How does a binder grip a surface where acidic side chains, costly to strip of water, lie beside greasy patches and exposed loop backbone? That is the problem posed by this site on a response regulatory domain-containing protein. Every structure and binding effect described here is computed rather than measured.

The target: MTDKIYILVAEDDADDRYLLETAFTEKGFKEKLTFVENGVELMDHLKRIHPGASSTEGPLPCFIMLDLNMPKKDGREVLKEIKEDPRYKKIPVIVFTTTKNEQEISRCYELGANTYVVKPVGFESLLQTIEDIRTYWFKTARRPQ

The starting design, a helical minibinder of 74 residues: SEEEDLEEAEAAIRELIKARVRFRRALEAGDEARVEAVAEELRPLYDRVERLGAGEFYWEWLRNGRPPRRWRRR

A model of the two together, with the target as the first chain:
Amino acid sequence: MTDKIYILVAEDDADDRYLLETAFTEKGFKEKLTFVENGVELMDHLKRIHPGASSTEGPLPCFIMLDLNMPKKDGREVLKEIKEDPRYKKIPVIVFTTTKNEQEISRCYELGANTYVVKPVGFESLLQTIEDIRTYWFKTARRPQ
Amino acid sequence: SEEEDLEEAEAAIRELIKARVRFRRALEAGDEARVEAVAEELRPLYDRVERLGAGEFYWEWLRNGRPPRRWRRR
Repeated sequence: MTDKIYILVAEDDADDRYLLETAFTEKGFKEKLTFVENGVELMDHLKRIHPGASSTEGPLPCFIMLDLNMPKKDGREVLKEIKEDPRYKKIPVIVFTTTKNEQEISRCYELGANTYVVKPVGFESLLQTIEDIRTYWFKTARRPQ
Repeated sequence: SEEEDLEEAEAAIRELIKARVRFRRALEAGDEARVEAVAEELRPLYDRVERLGAGEFYWEWLRNGRPPRRWRRR
């Protein structure tokens, strides 16, 4: 099924969601992006995908792109919850956020983030960043099944 | 000059924020053609803010809803 391979993106800013999708399209990347706008929606999405329920609610995402600055549920809380849950901890989490603070970066890695990426502001830089992320996670990295 | 660079960065960010308002309105209206048109305007505006080294200033502005204290170039 063409809908089984997707990236779950937690991003509350409509501009950022649109530009990210545009960047994927412009680079010719075919992976589906599934957006949630806050931490509650992200966790609700994962809860609908039950371990052992294989395709009933849909497959696990290939990886999660997680902005920390979201309403309702803090992205750091979400990261912790994902990585503490045996059902979800194997999903790679790429923090994709605006903060360069070294203490925040260290905290995210302690919570189990697989990668921490600072969002570029420019669109040309976004294209390069997305290509780097996609090349690594779809061509170089061995993803869990 | 440094003062001229800061004024240019602030002007670029104001222009970008105005375009983002138009973009959000087009999205809310469901006007697909206008969404696409404004998105094409947004791309060079984002790139200009980045070229001016104003990215952090821009994100502080969005986060706080107002210009932060004068941004220093670096």

Each candidate makes substitutions in the running best binder, initially this one, and is compared with it.

## An amide at position 50

What does Glu50→Gln do in helix 2? Computed binding goes down sharply. The glutamate lies against target Val121 and Gly122, hydrogen bonding to the Gly122 backbone and Ser125. Glutamine keeps only the Gly122 packing, which suggests that this loop prefers a carboxylate. A new salt bridge from binder Arg20 to target Asp16 does not compensate.

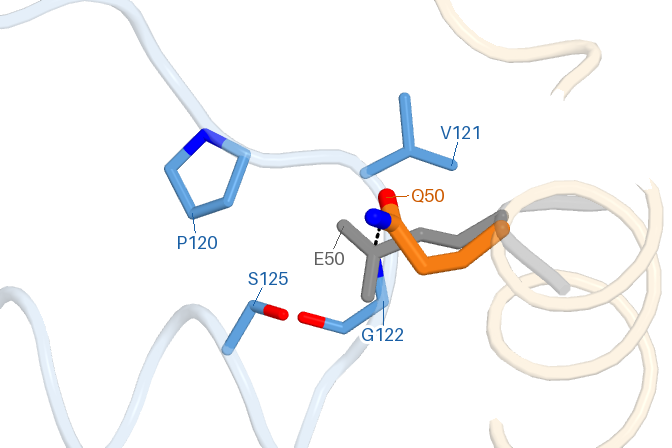
Glu50→Gln, with the old side chain gray, the new one orange, and target Pro120, Val121, Gly122 and Ser125 blue. In every panel, a dashed line is a polar contact in that particular model; the description keeps to bonds found in a majority of the models.

## Changes across three helices

How does Arg24→Met + Arg43→Lys + Asp47→Pro + Tyr58→Trp fare? It ranks far lower, with no reliable placement on the target. Binder Asp47 normally hydrogen bonds to the backbone of target Phe123 and Glu124. Proline cannot do that and may distort helix 2, though the other substitutions could share the blame.

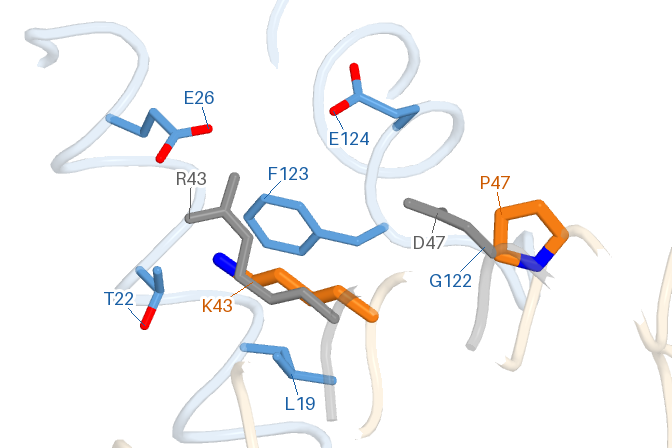
Asp47→Pro + Arg43→Lys, overlaid on the earlier pose near target Glu26, Phe123 and Glu124.

## A shorter amide

What about Glu50→Asn? This candidate ranks far lower, and its pose is uncertain. Asparagine gives up both charge and length, probably leaving the hydrogen bonds to target Gly122 and Ser125 out of reach.

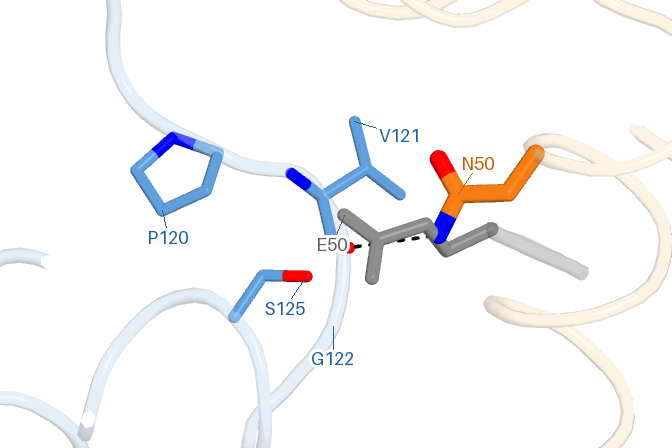
Glu50→Asn beside target Val121, Gly122 and Ser125.

## An acid for an indole

What follows from Trp59→Glu in helix 3? Computed binding falls steeply, and no dependable pose emerges. Tryptophan covers target Thr98 and Val121, a largely nonpolar patch that would presumably offer a carboxylate little in return for shedding water.

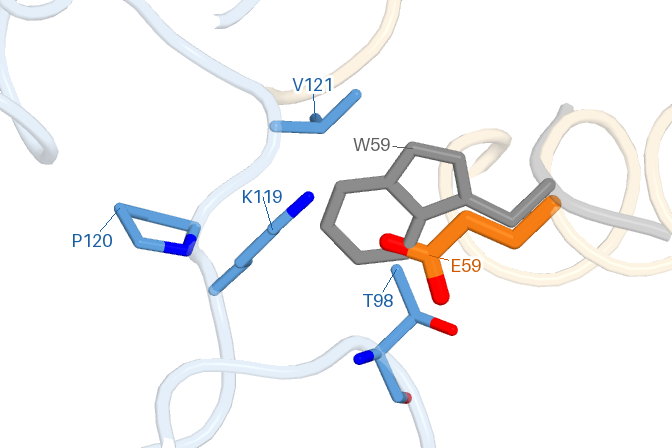
Trp59→Glu, overlaid on the earlier pose near target Thr98 and Val121.

## One added hydroxyl

Does Phe23→Tyr matter in helix 1? It does, ranking far lower. Phenylalanine rests against target Asp15 and Tyr18. The hydroxyl may crowd them or be buried without a partner, but the modelled complex is too uncertain to say.

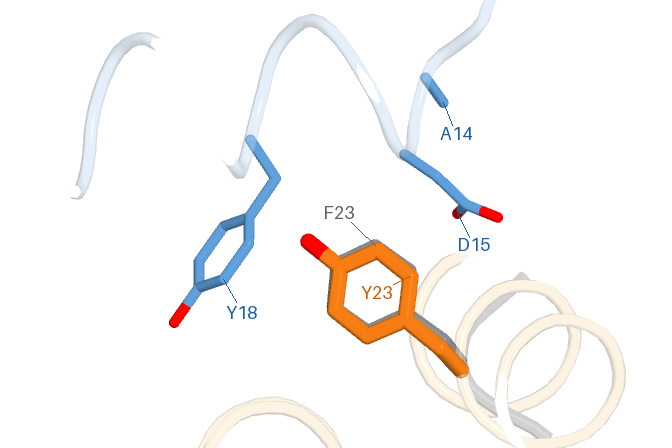
Phe23→Tyr beside target Ala14, Asp15 and Tyr18.

## A ring at position 36

And Glu36→Phe, in helix 2? The ranking is about the same, so the running best stays. Either side chain merely grazes target Tyr18, and the ring apparently finds no extra surface to cover.

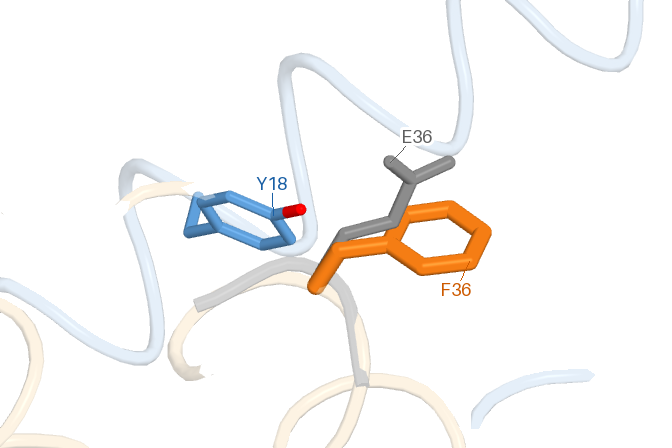
Glu36→Phe beside target Tyr18.

## Exchanging charged residues

Where does Arg20→His + Arg24→Trp + Arg43→Glu + Glu56→Asn land? Far lower, without a trustworthy pose. In the running best, salt bridges join binder Arg20 to target Asp13 and Asp15, binder Arg43 to target Glu26, and binder Glu56 to target Lys100. Undoing this charge matching all at once is a plausible cause.

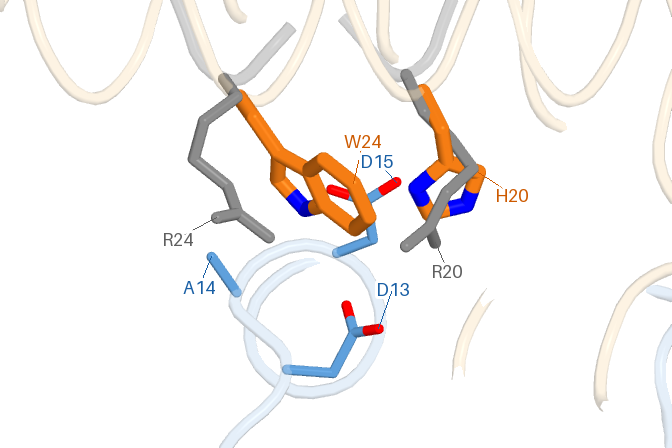
Arg20→His + Arg24→Trp, overlaid on the earlier pose near target Asp13, Ala14 and Asp15.

## An imidazole at position 47

Which way does Asp47→His move computed binding? Down, by a wide margin, with the pose unresolved. Histidine removes a like charge near target Glu124, but its bulkier ring probably cannot reproduce aspartate's hydrogen bonds to the backbone there.

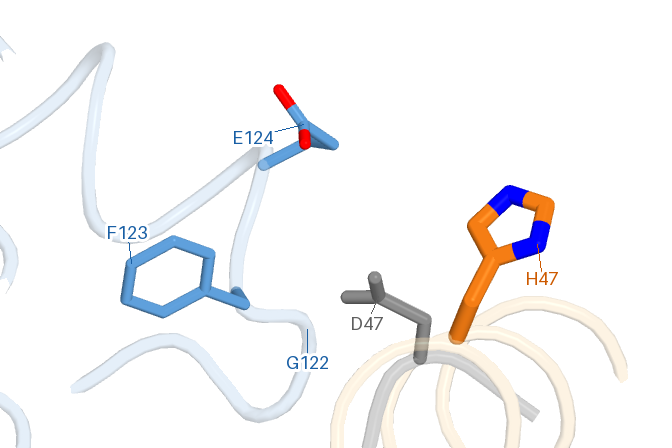
Asp47→His beside target Gly122, Phe123 and Glu124.

## A hydrocarbon at position 50

How does the site take Glu50→Leu? The candidate ranks far lower and cannot be placed with confidence. Leucine might suit target Val121, but its side chain cannot hydrogen bond to Gly122 or Ser125. Together with the amides, it suggests that glutamate's charged tip matters.

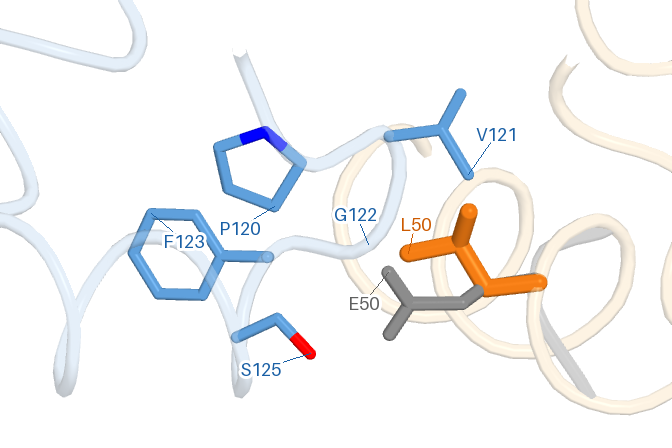
Glu50→Leu, overlaid on the earlier pose near target Val121, Gly122 and Ser125.

## Rearranging rings and charges

What comes of Phe23→Arg + Arg24→Asn + Arg43→Phe + Trp59→Tyr? A large drop in computed binding, with no clear pose. The binder gives up its ring against target Tyr18 and its positive charge at target Glu26, while the ring over target Val121 shrinks. These effects cannot be separated.

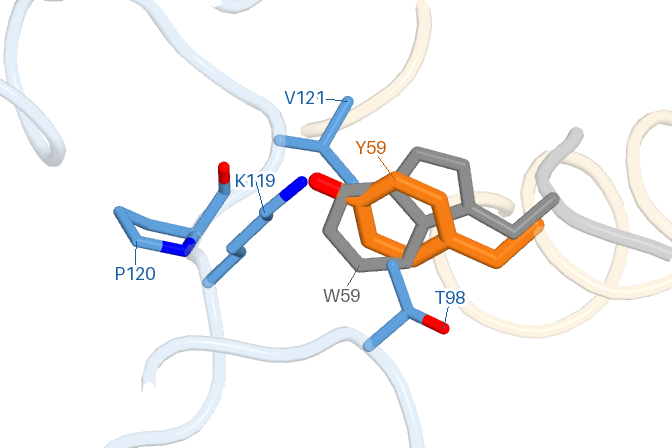
Trp59→Tyr beside target Thr98, Lys119, Pro120 and Val121.

## Around the middle of helix 2

What should we expect of Arg20→Ile + Leu42→Tyr + Arg43→His + Tyr46→Lys? It ranks far lower, and its placement is doubtful. Binder Tyr46 ordinarily nestles against target Leu19, Val121 and Gly122. A charge on that nonpolar patch could be costly, as could removing the salt-bridging arginines.

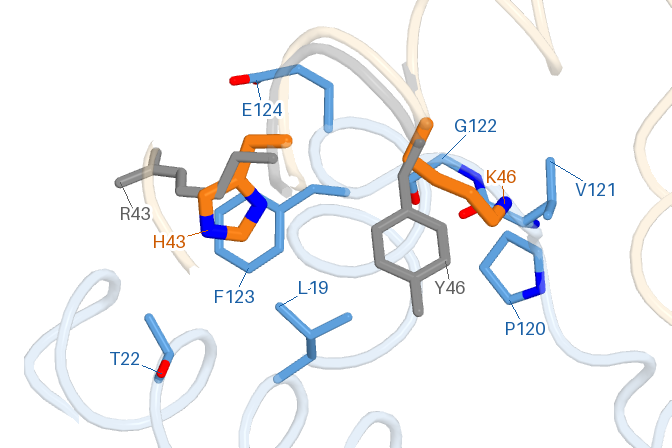
Tyr46→Lys + Arg43→His, overlaid on the earlier pose near target Leu19, Val121 and Phe123.

## A charge at position 27

What happens with Leu27→Arg in helix 1? Computed binding goes up, and this becomes the running best. Leucine only brushes target Ala14, whereas arginine lies against it and forms a salt bridge with target Asp15. A long aliphatic stem with a positive tip seems well matched to a methyl group beside an acid.

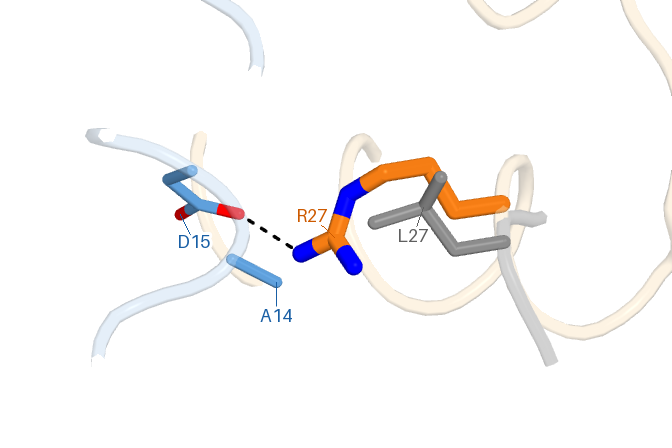
Leu27→Arg beside target Ala14 and Asp15.

## Phenylalanines and a charge reversal

With binder Arg27 carried forward, how does Glu15→Phe + Arg43→Phe + Asp47→Arg + Trp59→Glu do? It ranks far lower, yielding no credible pose. Trp59→Glu is already damaging alone in the starting design. This candidate also removes binder Arg43, now bridging target Glu26 and Glu124, and the backbone-bonding Asp47, so several losses may combine.

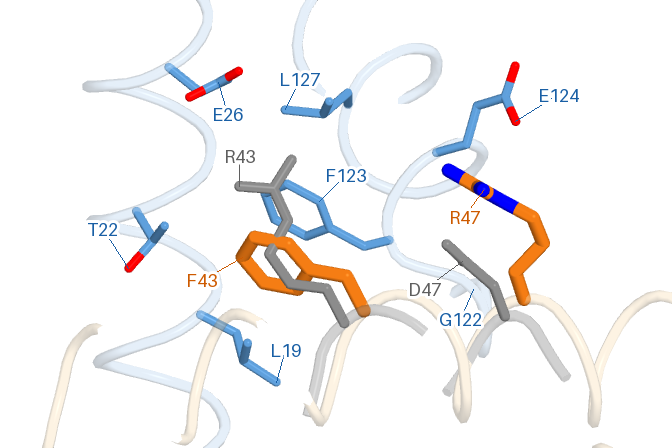
Asp47→Arg + Arg43→Phe beside target Glu26, Phe123 and Glu124.

## An acid at position 58

What is the effect of Tyr58→Asp in helix 3? Computed binding goes down. In the running best, tyrosine only skims target Val121. Aspartate makes no lasting contact, and the binder sits differently. So slight a lost contact does not explain the result.

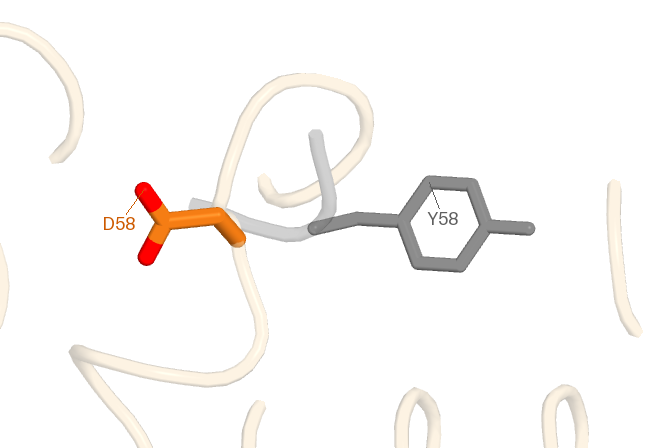
Tyr58→Asp, with the old binder overlaid on the new pose.

## A branched chain at position 43

Does Arg43→Ile shift the ranking? Hardly, and it is not kept. Isoleucine loses the salt bridges to target Glu26 and Glu124 but still leans on Phe123. Meanwhile, binder Tyr58 settles against target Val121, and binder Tyr46 leaves target Gly122. The charge at position 43 appears dispensable.

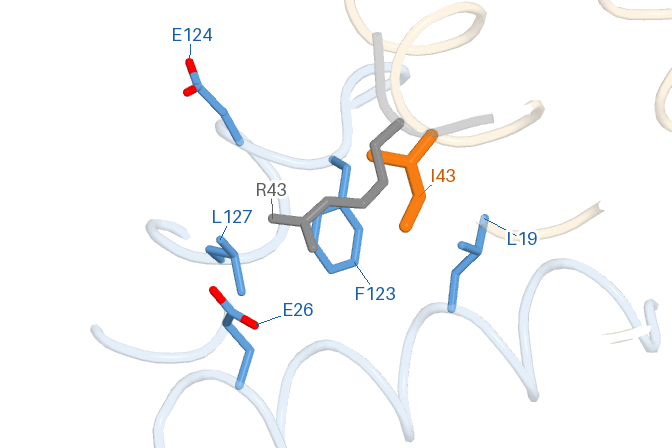
Arg43→Ile beside target Glu26, Phe123 and Glu124.

## Redistributing bulk

How does Arg27→Lys + Ala39→Leu + Arg43→His + Glu56→Phe compare? It ranks lower. Lysine keeps the bridge to target Asp15 while moving from Ala14 to Tyr18, and leucine meets target Tyr18 and Thr22. Histidine retains only the contact with target Phe123, and phenylalanine abandons the bridge to target Lys100. The added packing seems not to offset the losses, though no single cause is isolated.

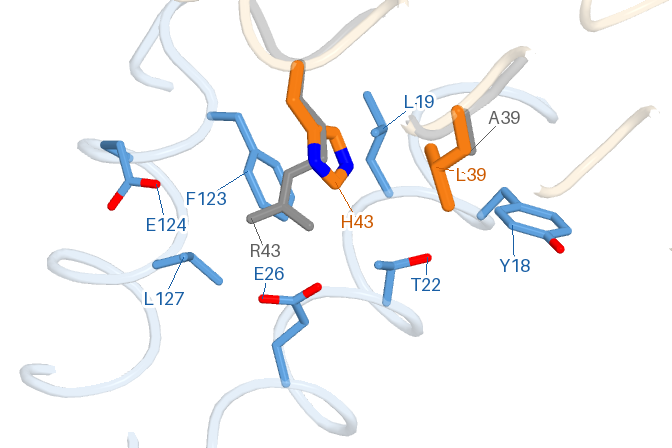
Arg43→His + Ala39→Leu beside target Tyr18, Thr22, Glu26 and Phe123.

## Helices 2 and 3 together

Where does Arg43→Lys + Asp47→Asn + Trp59→Arg + Leu62→Val rank? Higher, and all four substitutions enter the running best. Arginine still covers target Thr98 and Val121, and adds hydrogen bonds to the backbone of Lys119 and Pro120. Asparagine preserves the backbone bonds to target Phe123 and Glu124 without setting acid against acid.

Lysine holds target Glu26 and Phe123 but does not bridge to Glu124, and position 62 stays out of steady contact. Elsewhere, binder Val49 loses its packing against target Val121, and binder Glu40 comes near the like-charged target Glu26. The new hydrogen bonds and the relief of repulsion at position 47 plausibly help, but neither is tested alone.

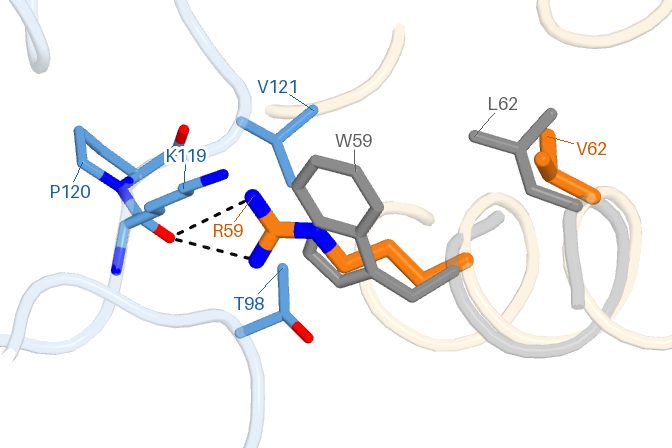
Trp59→Arg + Leu62→Val with target Thr98, Lys119, Pro120 and Val121.

## A charge reversal in helix 1

What does Glu7→Arg change? Computed binding is essentially level, and the running best stands. Neither residue keeps contact with the target, which probably explains the indifference.

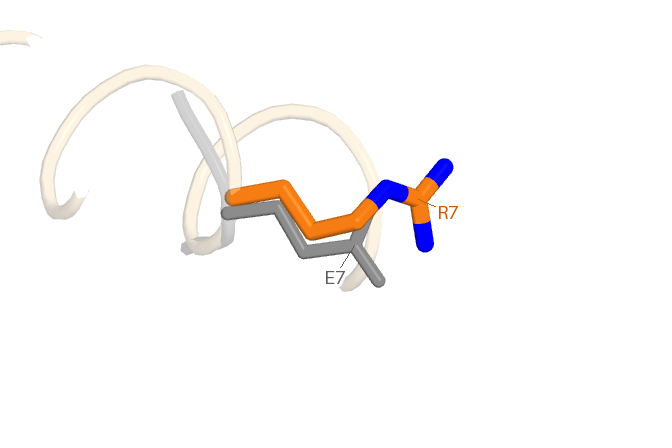
Close-up of Glu7→Arg.

## What this target wants

The overall best carries Leu27→Arg + Arg43→Lys + Asp47→Asn + Trp59→Arg + Leu62→Val. It ranks far higher than the start, with a confidently predicted interface.

Its sequence: SEEEDLEEAEAAIRELIKARVRFRRAREAGDEARVEAVAEELKPLYNRVERLGAGEFYREWVRNGRPPRRWRRR

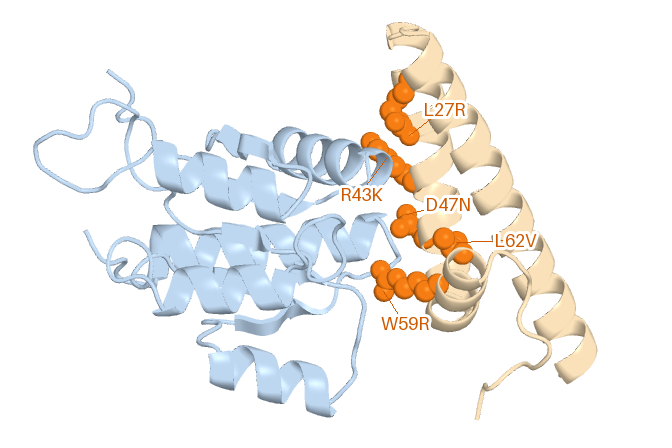
The final complex, with the target pale blue, the binder pale orange and side chains that differ from the start as orange spheres.

The predictions favor long positive side chains at binder positions 20 and 27, facing the target's Asp13 and Asp15 patch, and an acid at 56, facing target Lys100. They keep binder Phe23, Val35 and Ala39 around target Tyr18, and binder Tyr46 over target Leu19 and Val121. Binder position 43 appears to need packing against target Phe123 more than it needs charge.

Along the target's exposed backbone, they favor well-fitted hydrogen bonding groups: glutamate at binder position 50, a compact asparagine or aspartate at 47, and at 59 a large side chain that covers target Thr98 and Val121, with arginine also reaching the backbone. They argue against replacing binder Glu50, adding a hydroxyl to Phe23, putting histidine at 47, or placing acids at 58 or 59.